The target was a SnoaL-like domain-containing protein from Embleya.

Target sequence: MIPQGKGSLLVERFHPLAPRERQAIVDLLTRFDYCLDTKDFEGYARCFTSDGVLSLPSGEVRAPDVAEFVRRDLGRFDRTHHMTGNHVFETGDERVRLRANLLAVHRHGTDTRVHWDVGAVYHCVCEHTDHGWRFARVELEVVWENGRADPFS

Starting minibinder sequence: SELERIEKIIKRLGKYGYQFSEAIKENFEELKPVIKYFLENPKMEKVLESYGLKDIPIEELIERAKKGDVLVLSALLNMYYIVYEALQ

All structures and effects described here were predicted by a structural model, and none was verified by experiment.

## Trial 1: Y51Q, N78Q, I82Q

Three binder residues became glutamine. Y51, on helix 3, had hydrogen-bonded to target D73 and packed against D73 and R76. On helix 5, N78 had grazed target R76, A149 and P151, and I82 had rested on D150.

Judged against the baseline, initially the starting design, the mutations conferred greatly diminished predicted binding. No reliable pose emerged. Flexible glutamine may have been a poor substitute for the tyrosine ring, but when mutations arrive together, their effects cannot be separated.

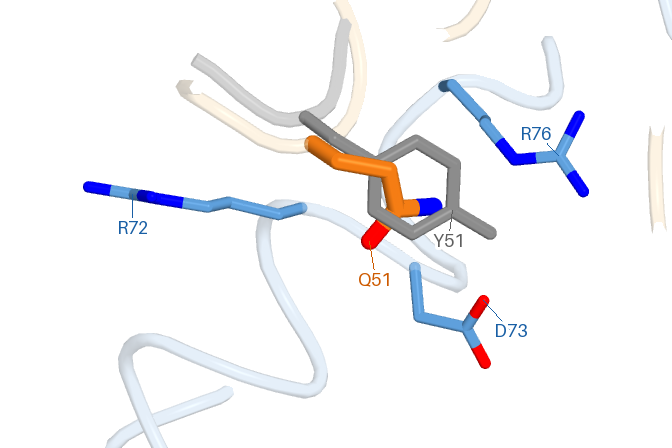
Y51Q overlaid on the baseline pose, with the old side chain gray, the new one orange and target R72, D73 and R76 blue. Only one of the repeated predictions is pictured each time, with dashes for its possible hydrogen bonds; the text follows the consensus of the predictions, so the two can differ.

## Trial 2: Y51F, L73F, Y81F

Binder Y51 had hydrogen-bonded to target D73, and binder L73 had packed on target S58. Y81, on helix 5, had hydrogen-bonded to target E145 and lain against E145 and A149.

Versus the baseline, this variant was predicted to be much the weaker binder, and its placement was uncertain. Phenylalanine lacks tyrosine's hydroxyl, so both carboxylates probably lost a hydrogen-bond donor. Added bulk at binder position 73 may also have contributed.

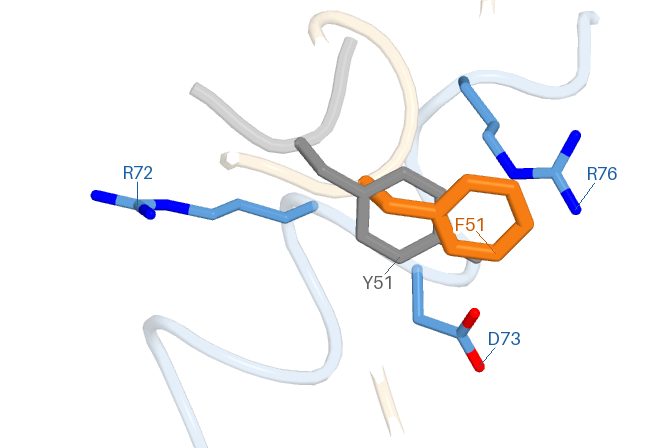
Y51F overlaid on the baseline pose near target R72, D73 and R76.

## Trial 3: K46I, G52A, V70L

Binder K46 had packed on target F152, and the loop residue G52 had brushed target R72. V70, on helix 5, had nestled against target S58, G59, V61 and F69.

The computed affinity trailed that of the baseline by a wide margin, with no dependable pose. Leucine reaches farther than valine and may have overfilled a snug site, though either accompanying mutation could have been responsible.

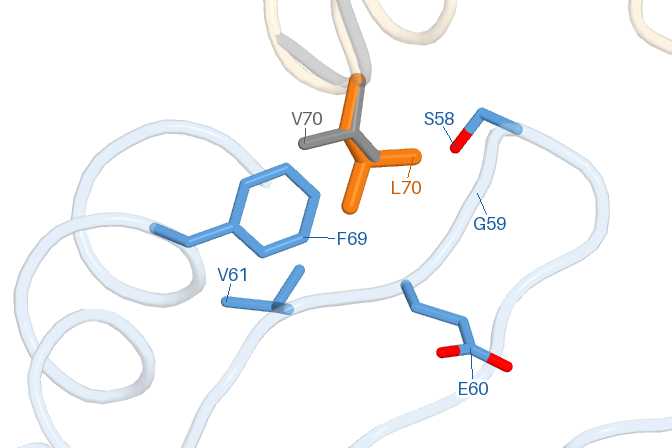
V70L overlaid on the baseline pose near target S58 to V61 and F69.

## Trial 4: Y16N, S50N

Binder Y16, in a loop, had made no lasting target contact. S50, on helix 3, had packed against target R76.

With both mutations included, the binder was predicted to outbind the baseline, and it became the new baseline. N16 still had no steady partner, and N50 still lay against R76. Binder S21 gained a backbone-to-backbone hydrogen bond with target P57, and V70 reached target E60, while binder Y18 lost its packing on P57. The benefit may have come from subtle reseating, since the mutated residues' own contacts did not explain it.

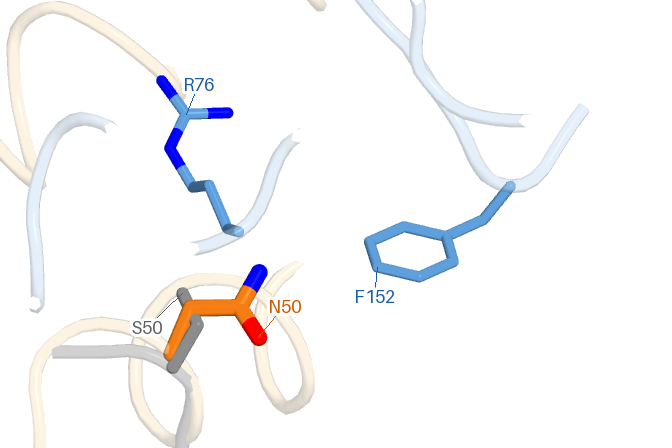
S50N beside target R76 and F152.

## Trial 5: F20A, V70P

Binder F20, on helix 2, had only skimmed target P57. V70 had sat against target S58 to V61 and F69.

Judged against the baseline, the pair conferred sharply reduced binding in the model. The binder adopted a different pose, with P70 on target R20 and E21 and A20 making no steady contact. Proline lacks a backbone NH and may have disturbed helix 5, while removing the phenyl ring may have loosened the binder's own packing.

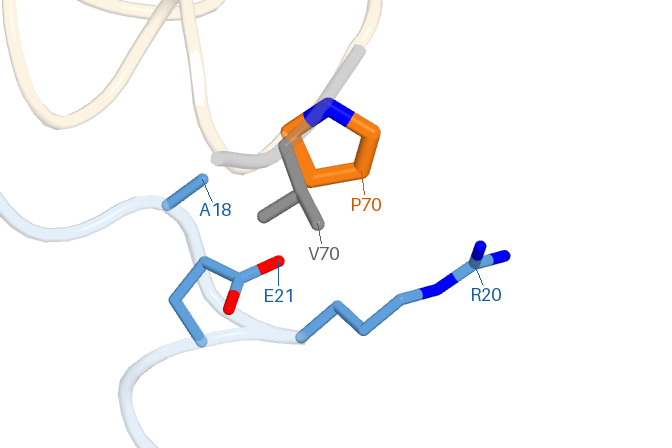
V70P near target A18, R20 and E21, with the baseline binder overlaid on the variant's pose.

## Trial 6: V70A, L73D

Both mutations fell on helix 5, where binder V70 and L73 had shared target S58 as a packing partner.

The variant was predicted to be a far weaker binder than the baseline. It too docked differently, with A70 against target R20 and E21 and binder D73 just reaching target A18. Shrinking one nonpolar side chain and charging its neighbor probably dismantled the patch that had covered S58.

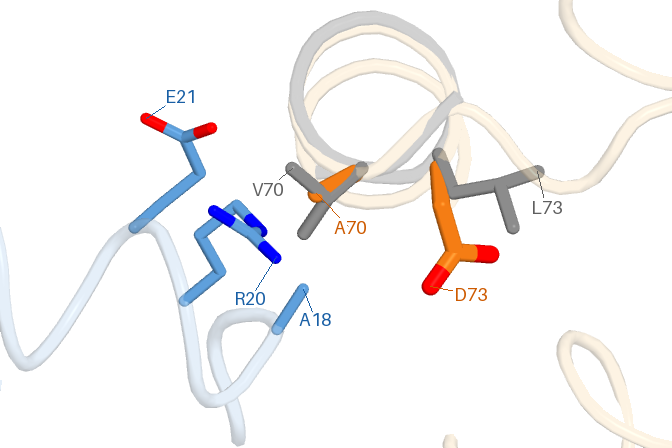
V70A and L73D near target A18, R20 and E21, with the baseline binder overlaid on the variant's pose.

## Trial 7: Y18F, V70M

Binder Y18, on helix 2, had packed on target V142, and V70 against target S58 to V61 and F69.

The expected affinity fell far below the baseline's, and the model could not place the binder with confidence. Both replacements were hydrophobic, so that property alone was apparently insufficient. The compact shape of valine, the hydroxyl of tyrosine, or both may have mattered.

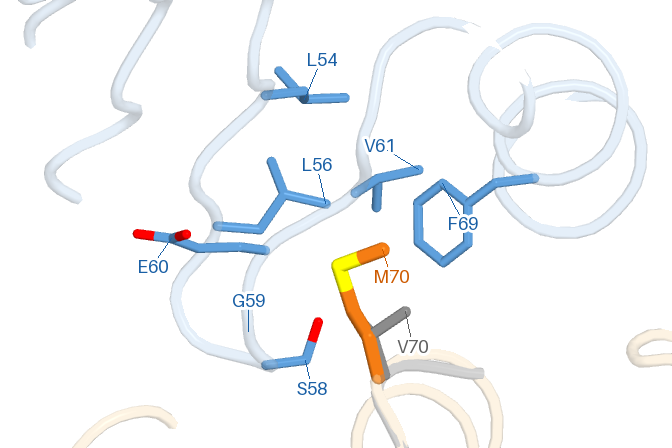
V70M overlaid on the baseline pose near target L54, L56, S58 to V61 and F69.

## Trial 8: Y51H, L71D, N78W

Binder Y51 had hydrogen-bonded to target D73 and, through backbone, to R72. L71, on helix 5, had packed on target F69 and R72, while N78 had lightly touched R76 and A149.

Carrying these mutations, the binder was expected to underperform the baseline badly. No trustworthy pose resulted. Aspartate likely suited the face of F69 poorly, histidine may have fallen short of D73, and tryptophan may have crowded its surroundings.

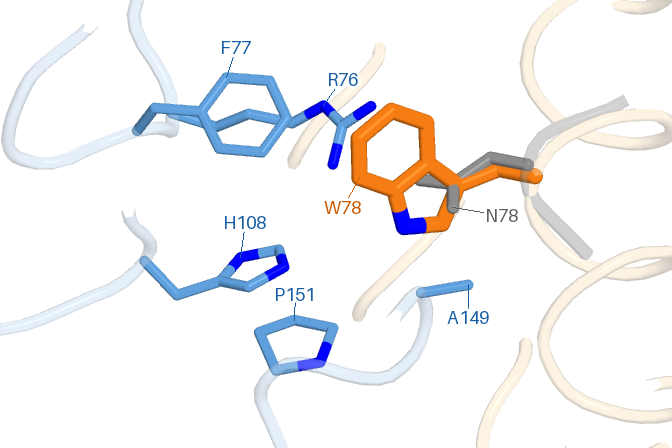
N78W overlaid on the baseline pose near target R76, F77, H108, A149 and P151.

## Trial 9: Y18G, V70P

Binder Y18 had leaned on target V142, and V70 on target S58 to V61 and F69.

Relative to the baseline, the mutations conferred much poorer predicted binding, without a settled pose. Glycine and proline both tend to destabilize helices, so the binder may have lost local structure along with side-chain packing.

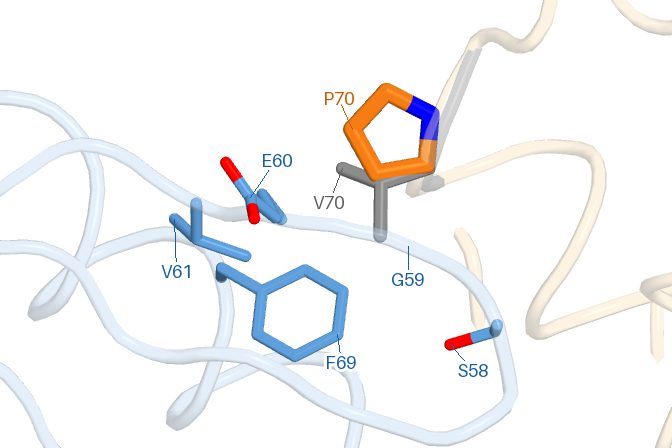
V70P overlaid on the baseline pose near target S58 to V61 and F69.

## Trial 10: Y51E, L77I

Binder Y51 had packed on and hydrogen-bonded to target D73. L77, on helix 5, had made only glancing contact with target P57.

Versus the baseline, the variant was computed to be much the weaker binder, and its position was unresolved. Glutamate would have put a negative charge beside D73, plausibly replacing a hydrogen bond with repulsion. Isoleucine's contribution remained unknown.

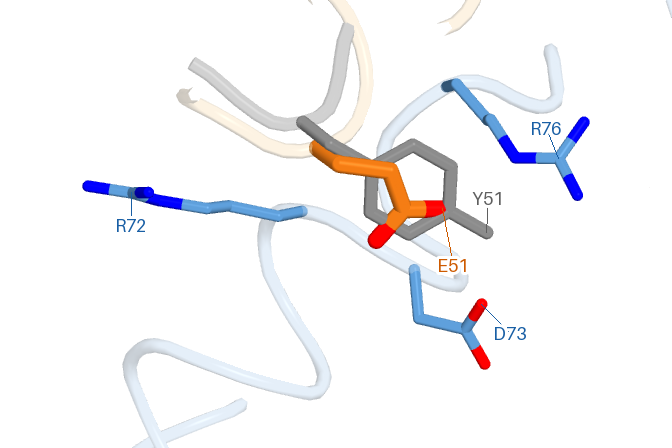
Y51E overlaid on the baseline pose near target R72, D73 and R76.

## Trial 11: V70S, Y81D

Binder V70 had contacted target S58 to V61 and F69. In this baseline, Y81 had packed on target W116 and E145.

The modelled affinity lagged far behind the baseline's, and no convincing pose appeared. Serine offered little nonpolar surface, and aspartate probably both forfeited the ring's packing and repelled E145.

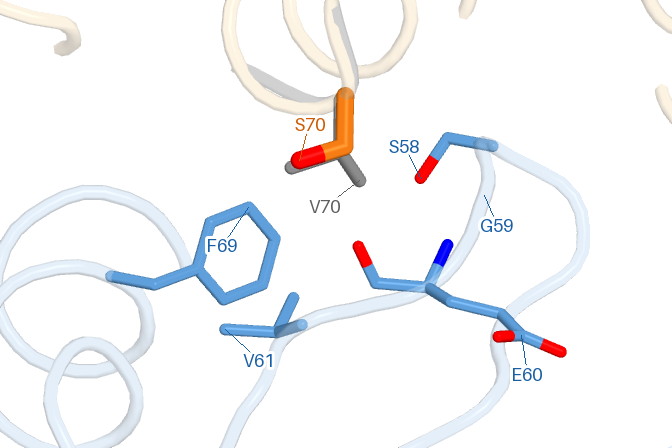
V70S overlaid on the baseline pose near target S58 to V61 and F69.

## Trial 12: F20Y, I82L

Binder F20 had grazed target P57, and I82 had packed against target A149 and D150.

With this pair included, the binder was predicted to fall well short of the baseline, with no reliable placement. The contacts did not explain so large an effect from such conservative substitutions.

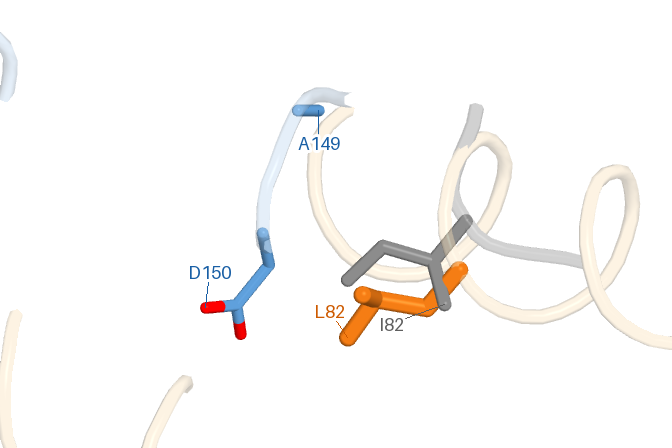
I82L beside target A149 and D150.

## Trial 13: Y18F, L71E

Binder Y18 had rested on target V142, and L71 on target F69 and R72.

Judged against the baseline, the mutations greatly diminished computed binding and left the pose in doubt. Glutamate might have paired with R72, but, like aspartate earlier, it was probably a poor partner for F69. Y18F, again accompanied by another mutation, could not be cleared.

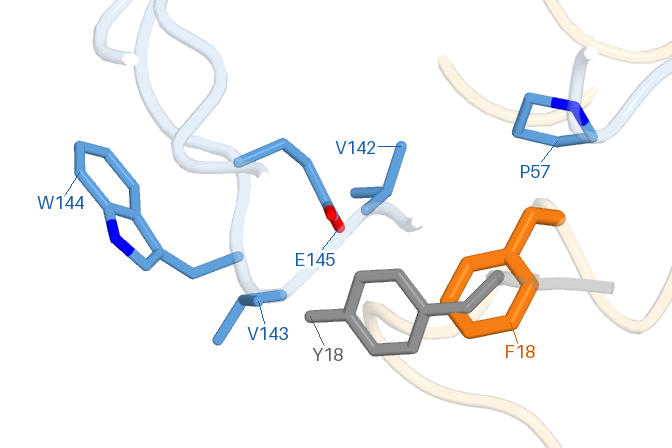
Y18F overlaid on the baseline pose near target P57 and V142 to E145.

## Trial 14: S21A, Y51H

Binder S21, on helix 2, had packed on target S58 and hydrogen-bonded to the backbone of P57 through both its side chain and its backbone. Y51 had hydrogen-bonded to target R72 and D73.

The variant was predicted to bind far more weakly than the baseline, and it found no dependable pose. Each mutation removed a hydroxyl, possibly weakening polar anchors on two separate helices.

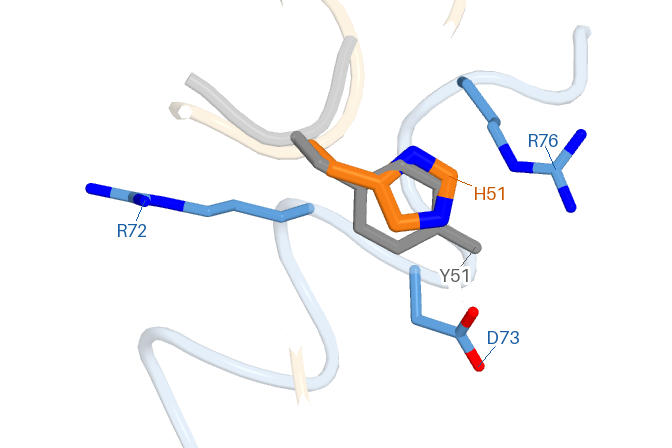
Y51H overlaid on the baseline pose near target R72, D73 and R76.

## Trial 15: Y18G, N50D, V70P

Binder Y18 had packed on target V142, N50 on target R76, and V70 on target S58 to V61 and F69.

The predicted affinity trailed the baseline's heavily, again with an uncertain pose. Any attraction between D50 and R76 did not rescue the glycine and proline pair from trial 9, so little could be learned about N50D itself.

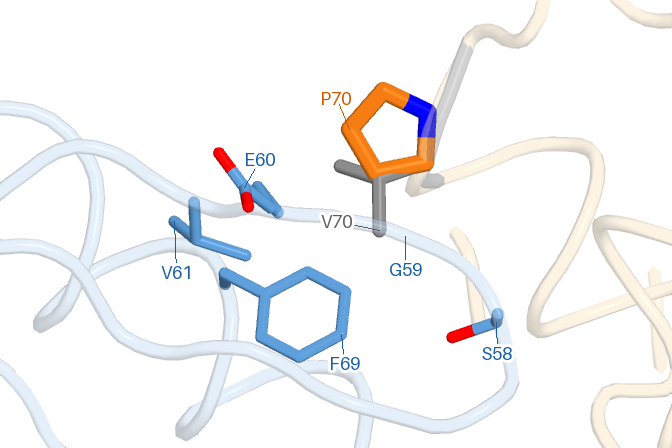
V70P overlaid on the baseline pose near target S58 to V61 and F69.

## Trial 16: K66E, Y81W

Binder K66, on helix 4, had lacked a steady target partner. Y81 had packed against target W116 and E145.

With both mutations, the binder was expected to outbind the baseline, which it replaced. W81 kept that packing and added a hydrogen bond to E145, while E66 made no lasting contact. Binder K43 gained packing on target D150, and V70 lost E60. Tryptophan's broad ring and NH donor offered the likeliest explanation, although K66E may have helped indirectly.

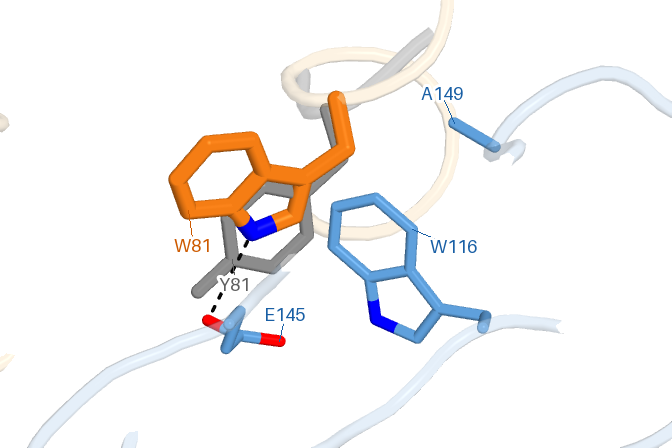
Y81W beside target W116, E145 and A149.

## Trial 17: E7K, G17A, L77R

Binder E7, on helix 1, and G17, on helix 2, had made no steady target contacts. L77 had just brushed target P57.

Judged against the baseline, the mutations conferred improved predicted binding, and all three were carried forward. The pose shifted. R77 formed a salt bridge with target D73, despite lying near the like-charged target R76. A17 made a backbone hydrogen bond to target E145, and K7 remained without a steady partner.

Binder K15 now packed on and hydrogen-bonded to target N146, and Y18 regained target P57. Binder S21 lost its hydrogen bonds to P57, and K43 left D150. The salt bridge and alanine's preference for helices were plausible contributors, though neither was isolated.

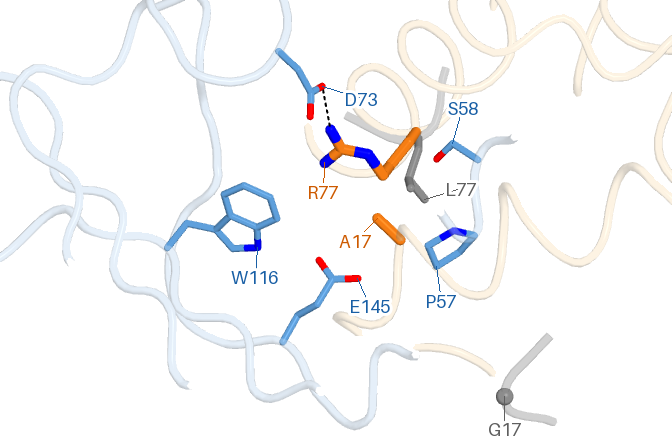
L77R and G17A among target P57, S58, D73, W116 and E145.

## Trial 18: E22K, L71M

Binder E22, on helix 2, had packed on target P57, and L71 on target F69.

Versus the baseline, the variant was predicted to be the weaker binder and was not kept. K22 only skimmed P57, while M71 touched both F69 and R72. Binder W81 gained target G147, but V70 lost target E60, and S74 lost F69. Looser packing around P57 and F69 probably outweighed the additions.

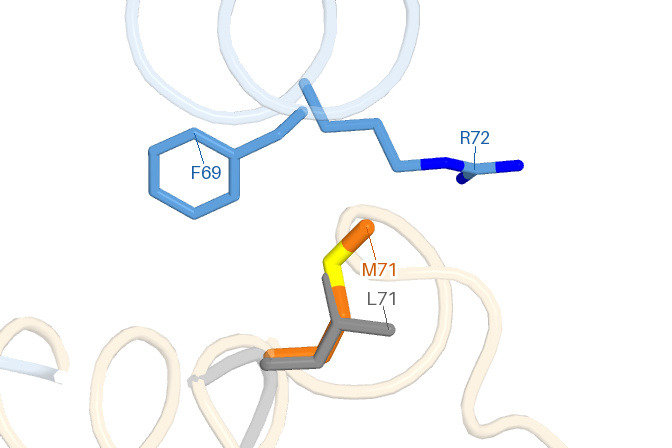
L71M beside target F69 and R72.

## What the predictions favor

The best design came from trial 17 and carried E7K, Y16N, G17A, S50N, K66E, L77R and Y81W. It had a confidently modelled interface and was predicted to bind far better than the start.

Final sequence: SELERIKKIIKRLGKNAYQFSEAIKENFEELKPVIKYFLENPKMEKVLENYGLKDIPIEELIERAEKGDVLVLSALRNMYWIVYEALQ

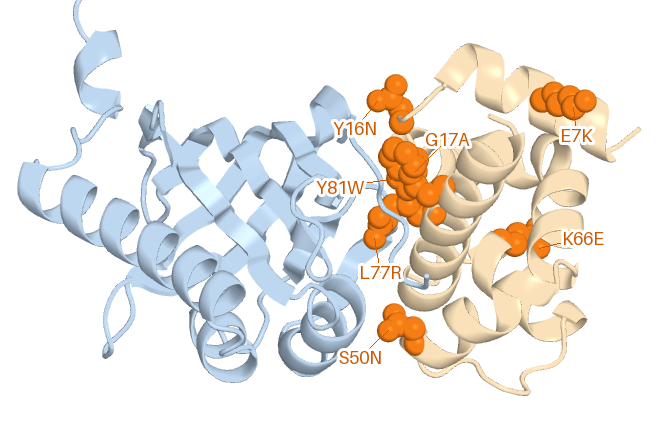
The final complex, with the target pale blue, the binder pale orange and side chains differing from the start as orange spheres.

Because no mutation was tested alone, these preferences are inferences. Around target S58 to V61 and F69, the predictions favored compact valine at binder position 70, leucines at 71 and 73, and serines at 21 and 74. Every variant that replaced V70 fared far worse.

Target D73 appeared to want a donor and a positive charge, supplied by binder Y51 and R77. Nearby, binder N50 and N78 hydrogen-bonded to target R72 and R76, respectively, and joined binder V47 against target F152.

Around target W116, V142 and E145, the predictions favored large aromatics, Y18 and W81, with hydrogen bonds to E145 from the W81 side chain and through backbone at A17 and Y18. Binder K15 and E22 extended the interface to target N146 and P57.

The predictions argued against acidic residues at binder positions 51, 71, 73 and 81, glycine or proline at the helical contacts, and phenylalanine in place of interface tyrosines.